The target is a pyridoxamine 5'-phosphate oxidase N-terminal domain-containing protein from Pseudonocardiaceae.

Target sequence: MPEKMTDDQRRAFLAEGTRTAVFATVRPDGRPHAVPVWFALDGDDILVNLGADTVKGKALKENPRVSVVADDPVPPYSFVSVEGVAEIVSDPDDVRLGSELIARRYLGEAGQEVIDGWLAYATSPGKVIVRVRPEHFVAIAKVGG

Starting minibinder sequence: MDSKETISKLEILLEALAERSASNGGGVVQEFLEDVLEEVKKLADSDDPSVVKEVIKKFDQVFDNY

Folding the sequences together gives this model.
Amino acid sequence: MPEKMTDDQRRAFLAEGTRTAVFATVRPDGRPHAVPVWFALDGDDILVNLGADTVKGKALKENPRVSVVADDPVPPYSFVSVEGVAEIVSDPDDVRLGSELIARRYLGEAGQEVIDGWLAYATSPGKVIVRVRPEHFVAIAKVGG
Amino acid sequence: MDSKETISKLEILLEALAERSASNGGGVVQEFLEDVLEEVKKLADSDDPSVVKEVIKKFDQVFDNY
């Protein structure tokens, strides 16, 4: 039986393990763009590292509205969908801080040398942090049963 | 941080990702990561100080090409 998650349950779902999310943007011509991303949480805000000159980066300059979806593909299936507004963060210290949160999530078990490698990439020229400020959540557990 | 040190750190990351992909069954993802690693290593042998920018472009194929 599908169930709405409480706020604590959706926060725990988004924070669990190395779960990735689909990050959806709207291109200047109206076409959707959606790709998986690594992300970190700062309260209810979602942080993503990306290049300003990518499809995602260019789209956000024209339309800051985004959707972020994370799901559990194992029965009974669960998902959290976040609709929000993206803020592009370019300050080097803030880019490093956000990128470090992301690295700790996905590379923490691989060790500091590997984290440092990703940080060298994620703080290179042209990289920004995108902070998604949520406006609406849909969070459903036990979708398939 | 100098160019060679930055490239060395990026190689370490890419080697770790390729190894993780191999442990997860490999296939097309492993081959893609190994091809990127080979290209990065060719760039790392260059004396050209702009090599870091080229290495970052290769990493975009893994993390940000879309």
């Amino acid at each position: 039986m599908p169930e709405k998650m409480t706020d604590d349950q959706r926060r725990a779902f988004l924070a669990e393990g190395t779960r990735t999310a689909v990050f959806a943007t709207v291109r200047p011509d109206g076409r959707p763009h959606a790709v998986p991303v690594w992300f970190a949480l700062d309260g209810d805000d979602i942080l993503v590292n990306l290049g300003a000159d990518t499809v995602k980066g260019k789209a956000l300059k024209e339309n800051p509205r985004v959707s972020v979806v994370a799901d559990d593909p194992v029965p009974p299936y669960s998902f959290v969908s976040v609709e929000g507004v993206a803020e592009i963060v370019s300050d080097p210290d803030d880019v490093r801080l956000g990128s470090e949160l992301i690295a700790r999530r996905y590379l923490g078990e691989a060790g500091q040398e590997v984290i440092d490698g990703w940080l060298a990439y994620a703080t290179s020229p042209g990289k920004v942090i995108v902070r998604v400020r949520p406006e609406h959540f849909v969070a459903i557990a036990k979708v398939g049963g | 941080m100098d160019s060679k040190e930055t490239i060395s750190k990026l190689e370490i990351l890419l080697e770790a990702l390729a190894e993780r992909s191999a442990s997860n069954g490999g296939g097309v993802v492993q081959e893609f990561l190994e091809d990127v690693l080979e290209e990065v290593k060719k760039l790392a042998d260059s004396d050209d100080p702009s090599v870091v920018k080229e290495v970052i472009k290769k990493f975009d194929q893994v993390f940000d090409n879309y």

Nothing here is measured in the laboratory: all structures and effects on binding are computational predictions.

## Position 64

We begin by changing Asp64 to Glu in the binder's C-terminal loop, and the calculation favors it. Asp64 forms salt bridges with target Lys56 and Lys127, touches Leu50 and hydrogen-bonds to the Gly51 backbone. Glu64 trades all this for a hydrogen bond from its backbone to Lys56. Now look next door: binder Asn65 takes over the Leu50 and Gly51 contacts and hydrogen-bonds to target Tyr121, so the gain may come from a rearranged loop. This design becomes the parent sequence, the one we build on and compare against.

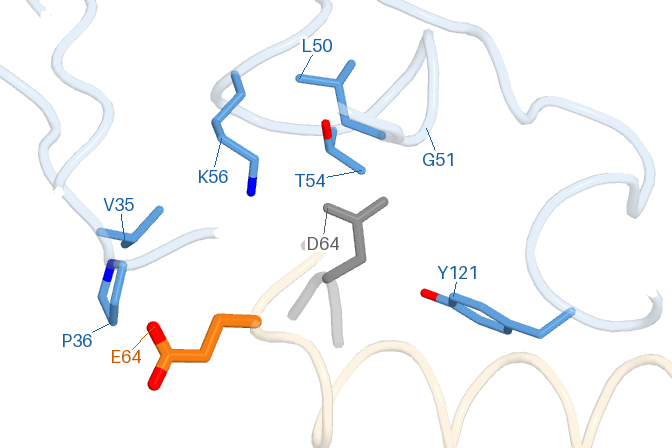
Asp64 to Glu near target Leu50, Gly51, Lys56 and Tyr121, with the old side chain gray, the new one orange and target residues blue. Throughout, dashed lines are the polar contacts of just the one model drawn; some don't hold up in repeat predictions, and the text doesn't count them.

## Positions 8 and 10

Changing Ser8 to Tyr and Leu10 to Tyr, both in the binder's first helix, is strongly disfavored. Ser8 has no stable contact with the target, whereas Leu10 rests against its Ala120 and Tyr121. The variant cannot be placed with confidence. A bulky ring may crowd that helical surface, but we cannot separate the two substitutions.

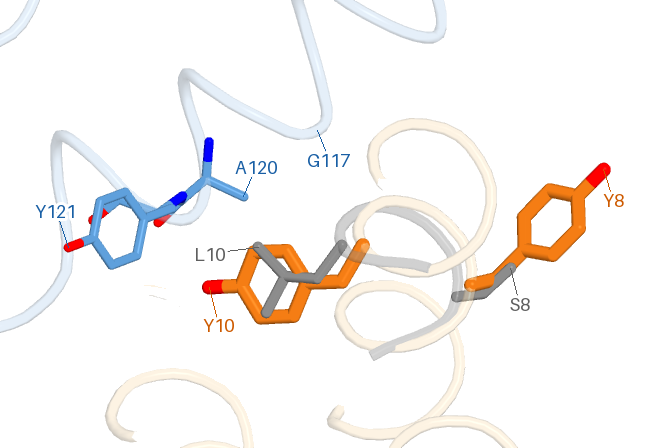
Ser8 to Tyr and Leu10 to Tyr, with target Gly117, Ala120 and Tyr121.

## Positions 9 and 12

With Lys9 to Asn and Ile12 to Ala, the binder performs about the same in silico. Lys9 only grazes target Asp116 and Gly117, while Asn9 lies against Glu113 and Asp116. Shortening residue 12 keeps its contact with target Glu113 but gives up Val114, which binder Leu13 picks up. Binder Leu10 shifts from Ala120 and Tyr121 to Gly117, and Glu64 loses its bond to target Lys56. Gains and losses may cancel, and we keep the parent sequence.

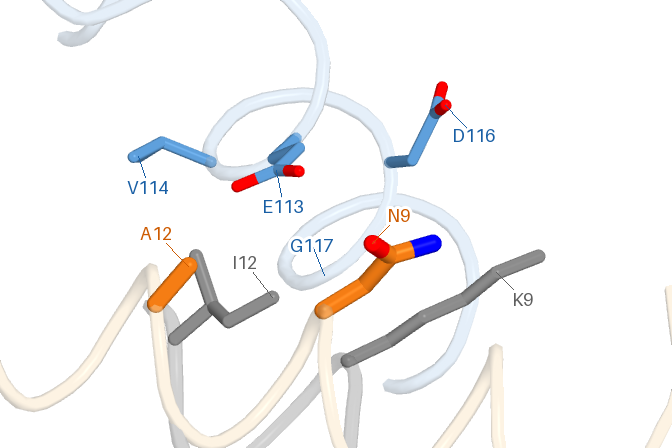
Lys9 to Asn and Ile12 to Ala, with target Glu113, Val114, Asp116 and Gly117.

## Positions 10 and 66

Pair Leu10 to Tyr with Tyr66 to Gln, and the binder underperforms by a wide margin. In the parent sequence, Leu10 meets target Ala120 and Tyr121, and the terminal Tyr66 makes a backbone-to-backbone hydrogen bond with target Val55. No reliable binding mode emerges for the variant. Glutamine could in principle make that same bond, so suspicion leans toward Tyr10.

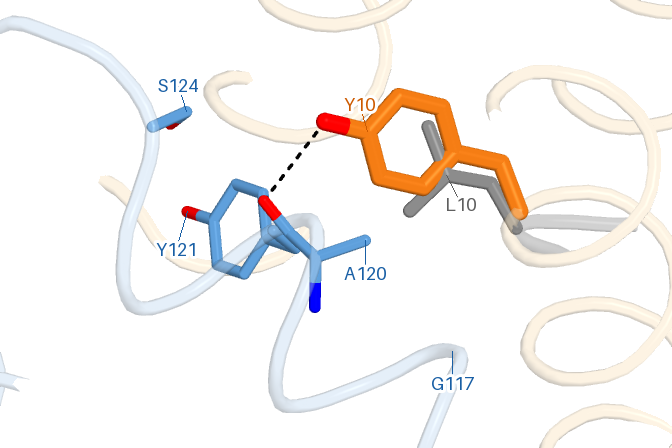
Leu10 to Tyr, with target Gly117, Ala120, Tyr121 and Ser124.

## Positions 10 and 56

Next come Leu10 to Tyr and Ile56 to Asn, which the calculation disfavors. Ile56, in the binder's third helix, sits against target Tyr121 and Ser124, so this design alters two aliphatic neighbors of the same target ring. Its position on the target is uncertain, and either substitution could be responsible.

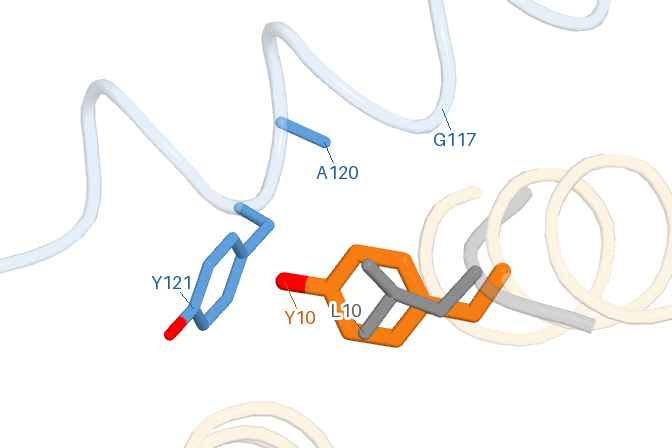
Leu10 to Tyr beside target Gly117, Ala120 and Tyr121.

## Positions 13 and 65

The combination of Leu13 to Gln and Asn65 to Tyr is heavily disfavored. Binder Leu13 nestles against target Leu107, Gly117 and Trp118, a nonpolar patch where an amide would probably be poorly satisfied. Tyrosine, meanwhile, may be too large to reproduce Asn65's hydrogen bonds to target Gly51 and Tyr121. With no dependable model of this complex, both explanations remain inferences.

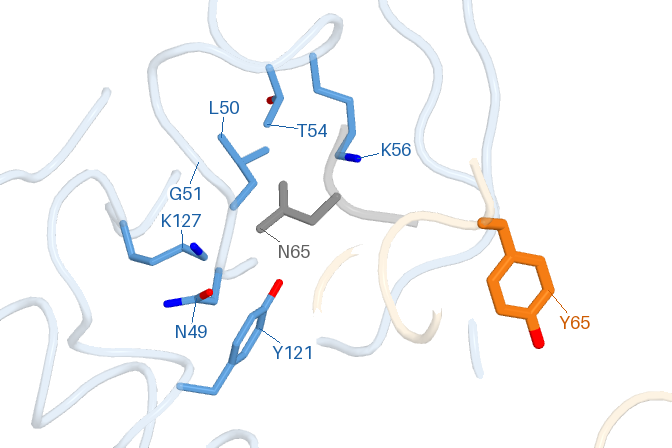
Asn65 to Tyr, laid onto the earlier design's pose, with target Leu50, Gly51, Thr54 and Tyr121.

## Positions 9 and 29

A design carrying Lys9 to Leu and Val29 to Arg outperforms the parent sequence in silico. Where Lys9 only brushes the target, Leu9 settles against its Glu113 and Asp116, presumably on their carbon atoms, although binder Leu10 loses Ala120. Residue 29, in the second helix, makes no lasting target contact before or after. The visible gain is at position 9, but Arg29 could contribute indirectly. We carry both forward.

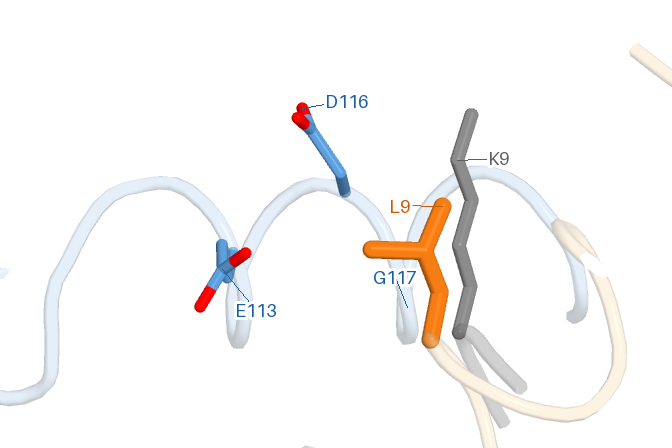
Lys9 to Leu, with target Glu113, Asp116 and Gly117.

## Positions 13 and 59

Now we change Leu13 to Met and Phe59 to Gln, and the calculation strongly disfavors the result. Methionine is still nonpolar, though more flexible than the leucine facing target Leu107, Gly117 and Trp118. Glutamine replaces a ring in the binder's third helix that leans on target Tyr121. Losing that hydrophobic support is a plausible cause, but the variant has no trustworthy placement to check.

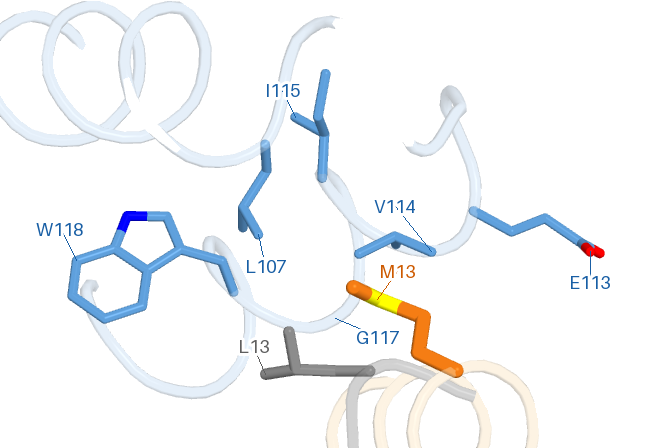
Leu13 to Met, superimposed on the earlier design's pose, with target Leu107, Val114, Gly117 and Trp118.

## Positions 13 and 64

Leu13 to Phe together with Glu64 to Met is favored by the calculation. Phe13 keeps the contacts with target Leu107, Gly117 and Trp118, and its larger ring also reaches Trp38. Met64 retains Glu64's contact with target Pro36 and its backbone bond to Lys56, and adds Val35. Binder Leu10 also regains Ala120. Both substitutions extend nonpolar contact, which may explain the gain, and both enter the parent sequence.

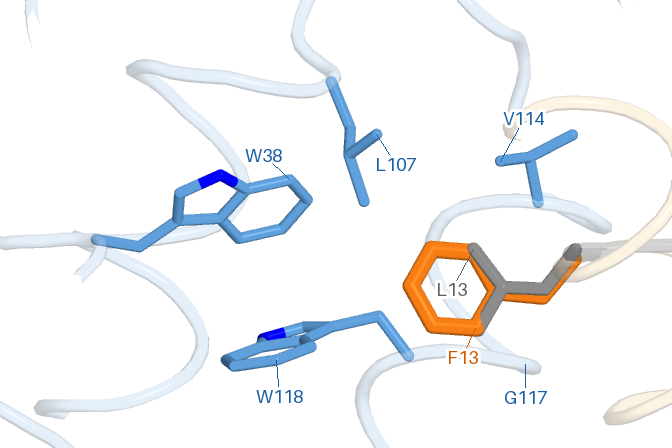
Leu13 to Phe, with target Trp38, Leu107, Gly117 and Trp118.

## Positions 10 and 64

Here Leu10 to Tyr, combined with Met64 to Glu, underperforms severely. We cannot tell where this variant sits, so the parent's contacts are our only guide: Leu10 on target Ala120 and Tyr121, and Met64 on Val35 and Pro36. Earlier parent sequences accommodate Glu64, while every design with Tyr10 is disfavored. That points toward the tyrosine without isolating it.

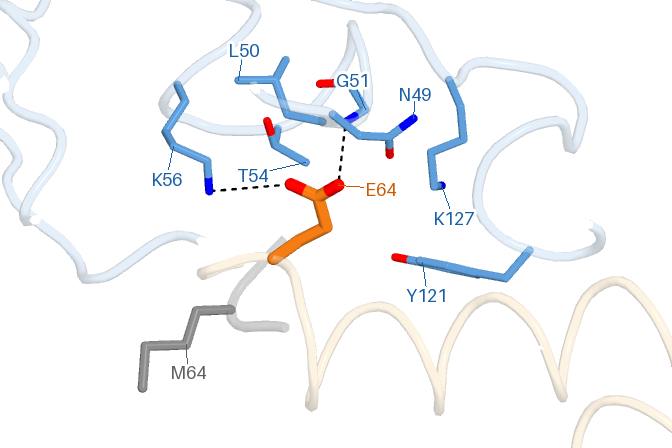
Met64 to Glu, with target Leu50, Gly51, Lys56 and Lys127.

## Position 56

On its own, Ile56 to Asn is strongly disfavored, and this time the effect belongs to a single substitution. Isoleucine gives target Tyr121 and Ser124 a branched, nonpolar partner, whereas with asparagine the model finds no convincing complex. A smaller, polar side chain probably covers that ring poorly, and it may also weaken the binder's helix.

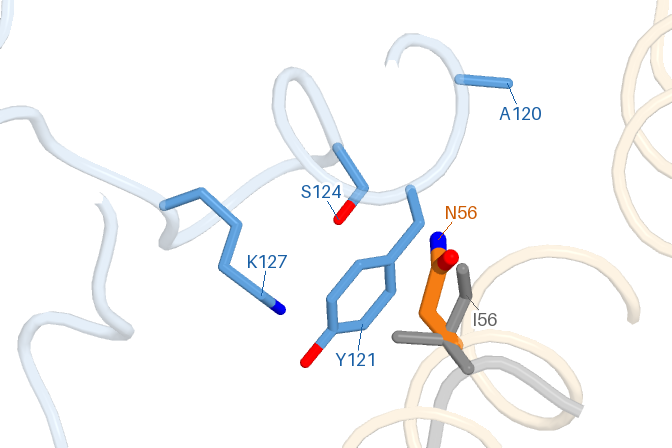
Ile56 to Asn, with target Ala120, Tyr121, Ser124 and Lys127.

## Positions 9 and 56

When Leu9 to Asn accompanies Ile56 to Asn, the binder again falls far behind in silico. Binder Leu9 touches target Asp116 in the parent sequence, and Ile56 touches Tyr121 and Ser124; the variant's placement is unresolved. Since Asn56 alone causes a large drop, we learn little about position 9.

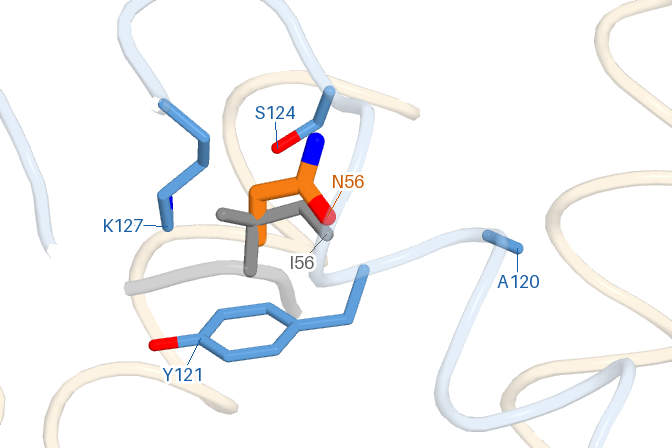
Ile56 to Asn next to target Ala120, Tyr121, Ser124 and Lys127.

## Positions 65 and 66

At the binder's tip, Asn65 to Pro and Tyr66 to Gln are sharply disfavored. Proline, with no hydrogen-bond donor, loses Asn65's bonds to target Gly51 and Tyr121 and its contact with Leu50, and merely skims Lys56. The backbone of residue 66 switches from target Val55 to His33, and binder Met64 picks up Leu50, Tyr121 and Lys127.

The effects reach the first helix too: binder Phe13 and Leu17 leave target Trp38, and Arg20 loses its hydrogen bond to the Tyr106 backbone. The loop may therefore help seat the whole binder.

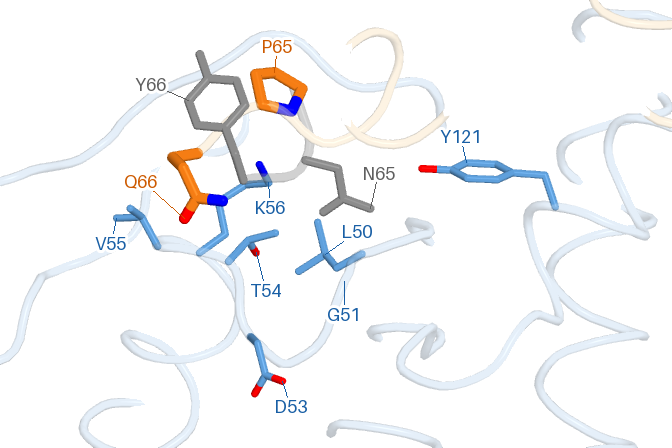
Asn65 to Pro and Tyr66 to Gln, with target Leu50, Gly51, Val55, Lys56 and Tyr121.

## Positions 30 and 59

With Gln30 to Ala and Phe59 to Ile, the design outperforms its parent in silico. Residue 30, in the second helix, stays off the interface, and Ile59 meets target Tyr121 just as Phe59 does. The contacts at these positions do not explain the gain. The differences appear in the binder's loop: Asn65 adds target Thr54, and Tyr66 hydrogen-bonds to His33 and leans on Val55, while Met64 lets go of Pro36. Both substitutions join the parent sequence.

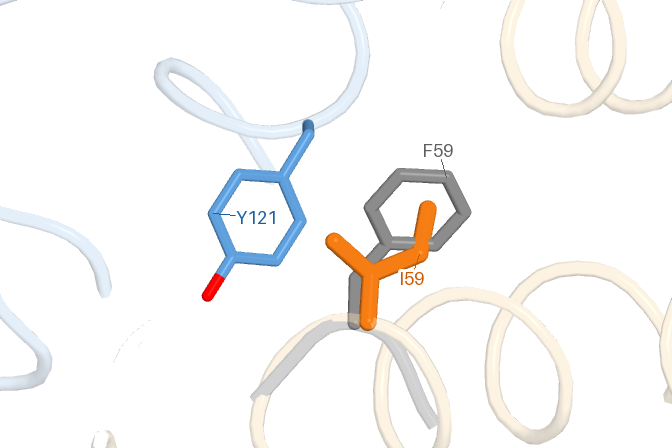
Phe59 to Ile, with target Tyr121.

## Positions 9 and 64

The calculation disfavors Leu9 to Asn combined with Met64 to Glu. Asn9 keeps target Asp116 but loses Leu9's contact with Glu113. Glu64, like Met64, touches target Val35 and bonds through its backbone to Lys56. The cost could lie in the lost contact, in placing a charge against valine, or in both.

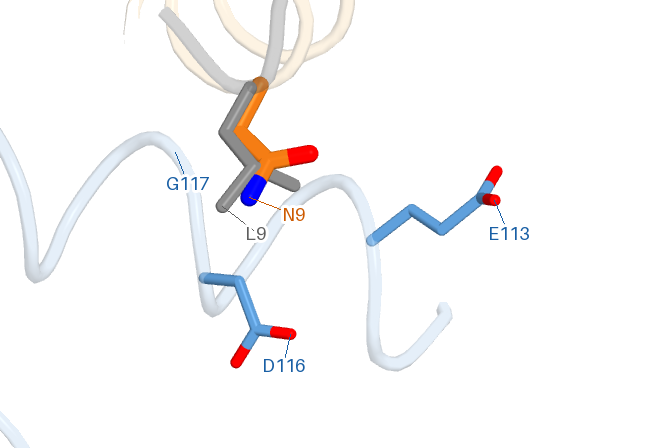
Leu9 to Asn, with target Glu113, Asp116 and Gly117.

## Positions 9 and 59

Leu9 to Asn with Ile59 to Leu also underperforms. Again binder Asn9 touches target Asp116 but not Glu113, while Leu59 preserves the contact with Tyr121. The recurring loss suggests that leucine suits position 9 better in this parent sequence, though the altered branching at position 59 may matter too.

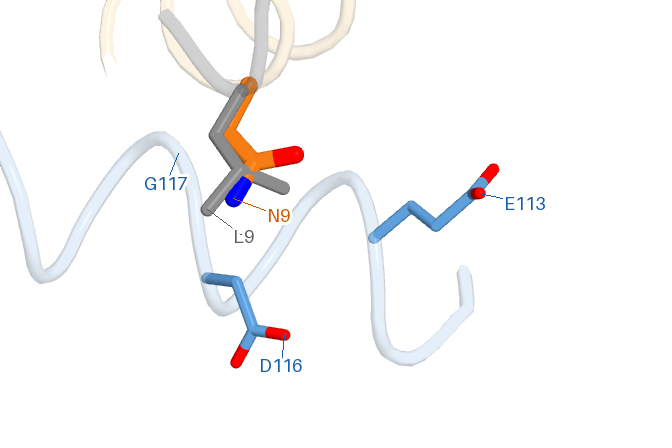
Leu9 to Asn facing target Glu113, Asp116 and Gly117.

## What the predictions favor

The best design overall carries Lys9 to Leu, Leu13 to Phe, Val29 to Arg, Gln30 to Ala, Phe59 to Ile and Asp64 to Met. It far outperforms the starting binder in silico, and its interface is predicted with confidence.

Final sequence: MDSKETISLLEIFLEALAERSASNGGGVRAEFLEDVLEEVKKLADSDDPSVVKEVIKKIDQVFMNY

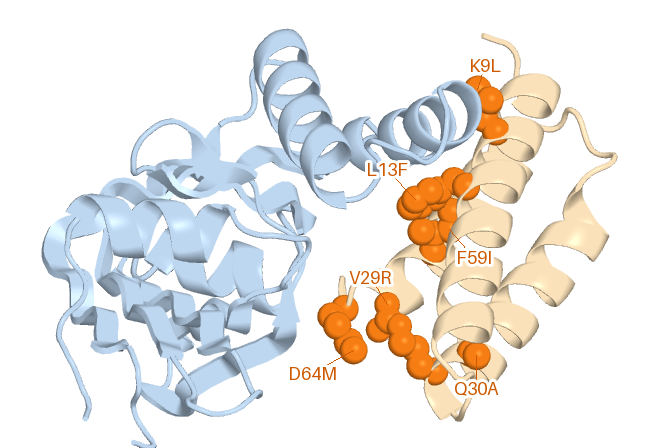
The final complex, with the target pale blue, the binder pale orange and side chains that differ from the start as orange spheres.

So what does this target want? The predictions favor nonpolar cover for its helical surface around Trp118 and Tyr121. On the binder's first helix, that means leucines at 9 and 10, an aromatic Phe13 reaching target Trp38 and Trp118, and support from Ile12, Ala16 and Leu17. On the third helix, Ile56, Ile59 and Phe63 gather around target Tyr121.

Polar groups are favored where they have specific partners. Binder Arg20 bonds to the target's Tyr106 backbone, Asp60 to Tyr121 and Lys127, and Asn65 to Gly51 and Tyr121. Flanking Asn65, the nonpolar Met64 rests on target Val35, and Tyr66 engages His33 and Val55.

The clearest substitution to avoid is asparagine at binder position 56. The predictions also argue against tyrosine at 10, asparagine in place of Leu9, glutamine at 13, 59 or 66, methionine at 13, and proline or tyrosine at 65, though each of these appears only alongside another substitution.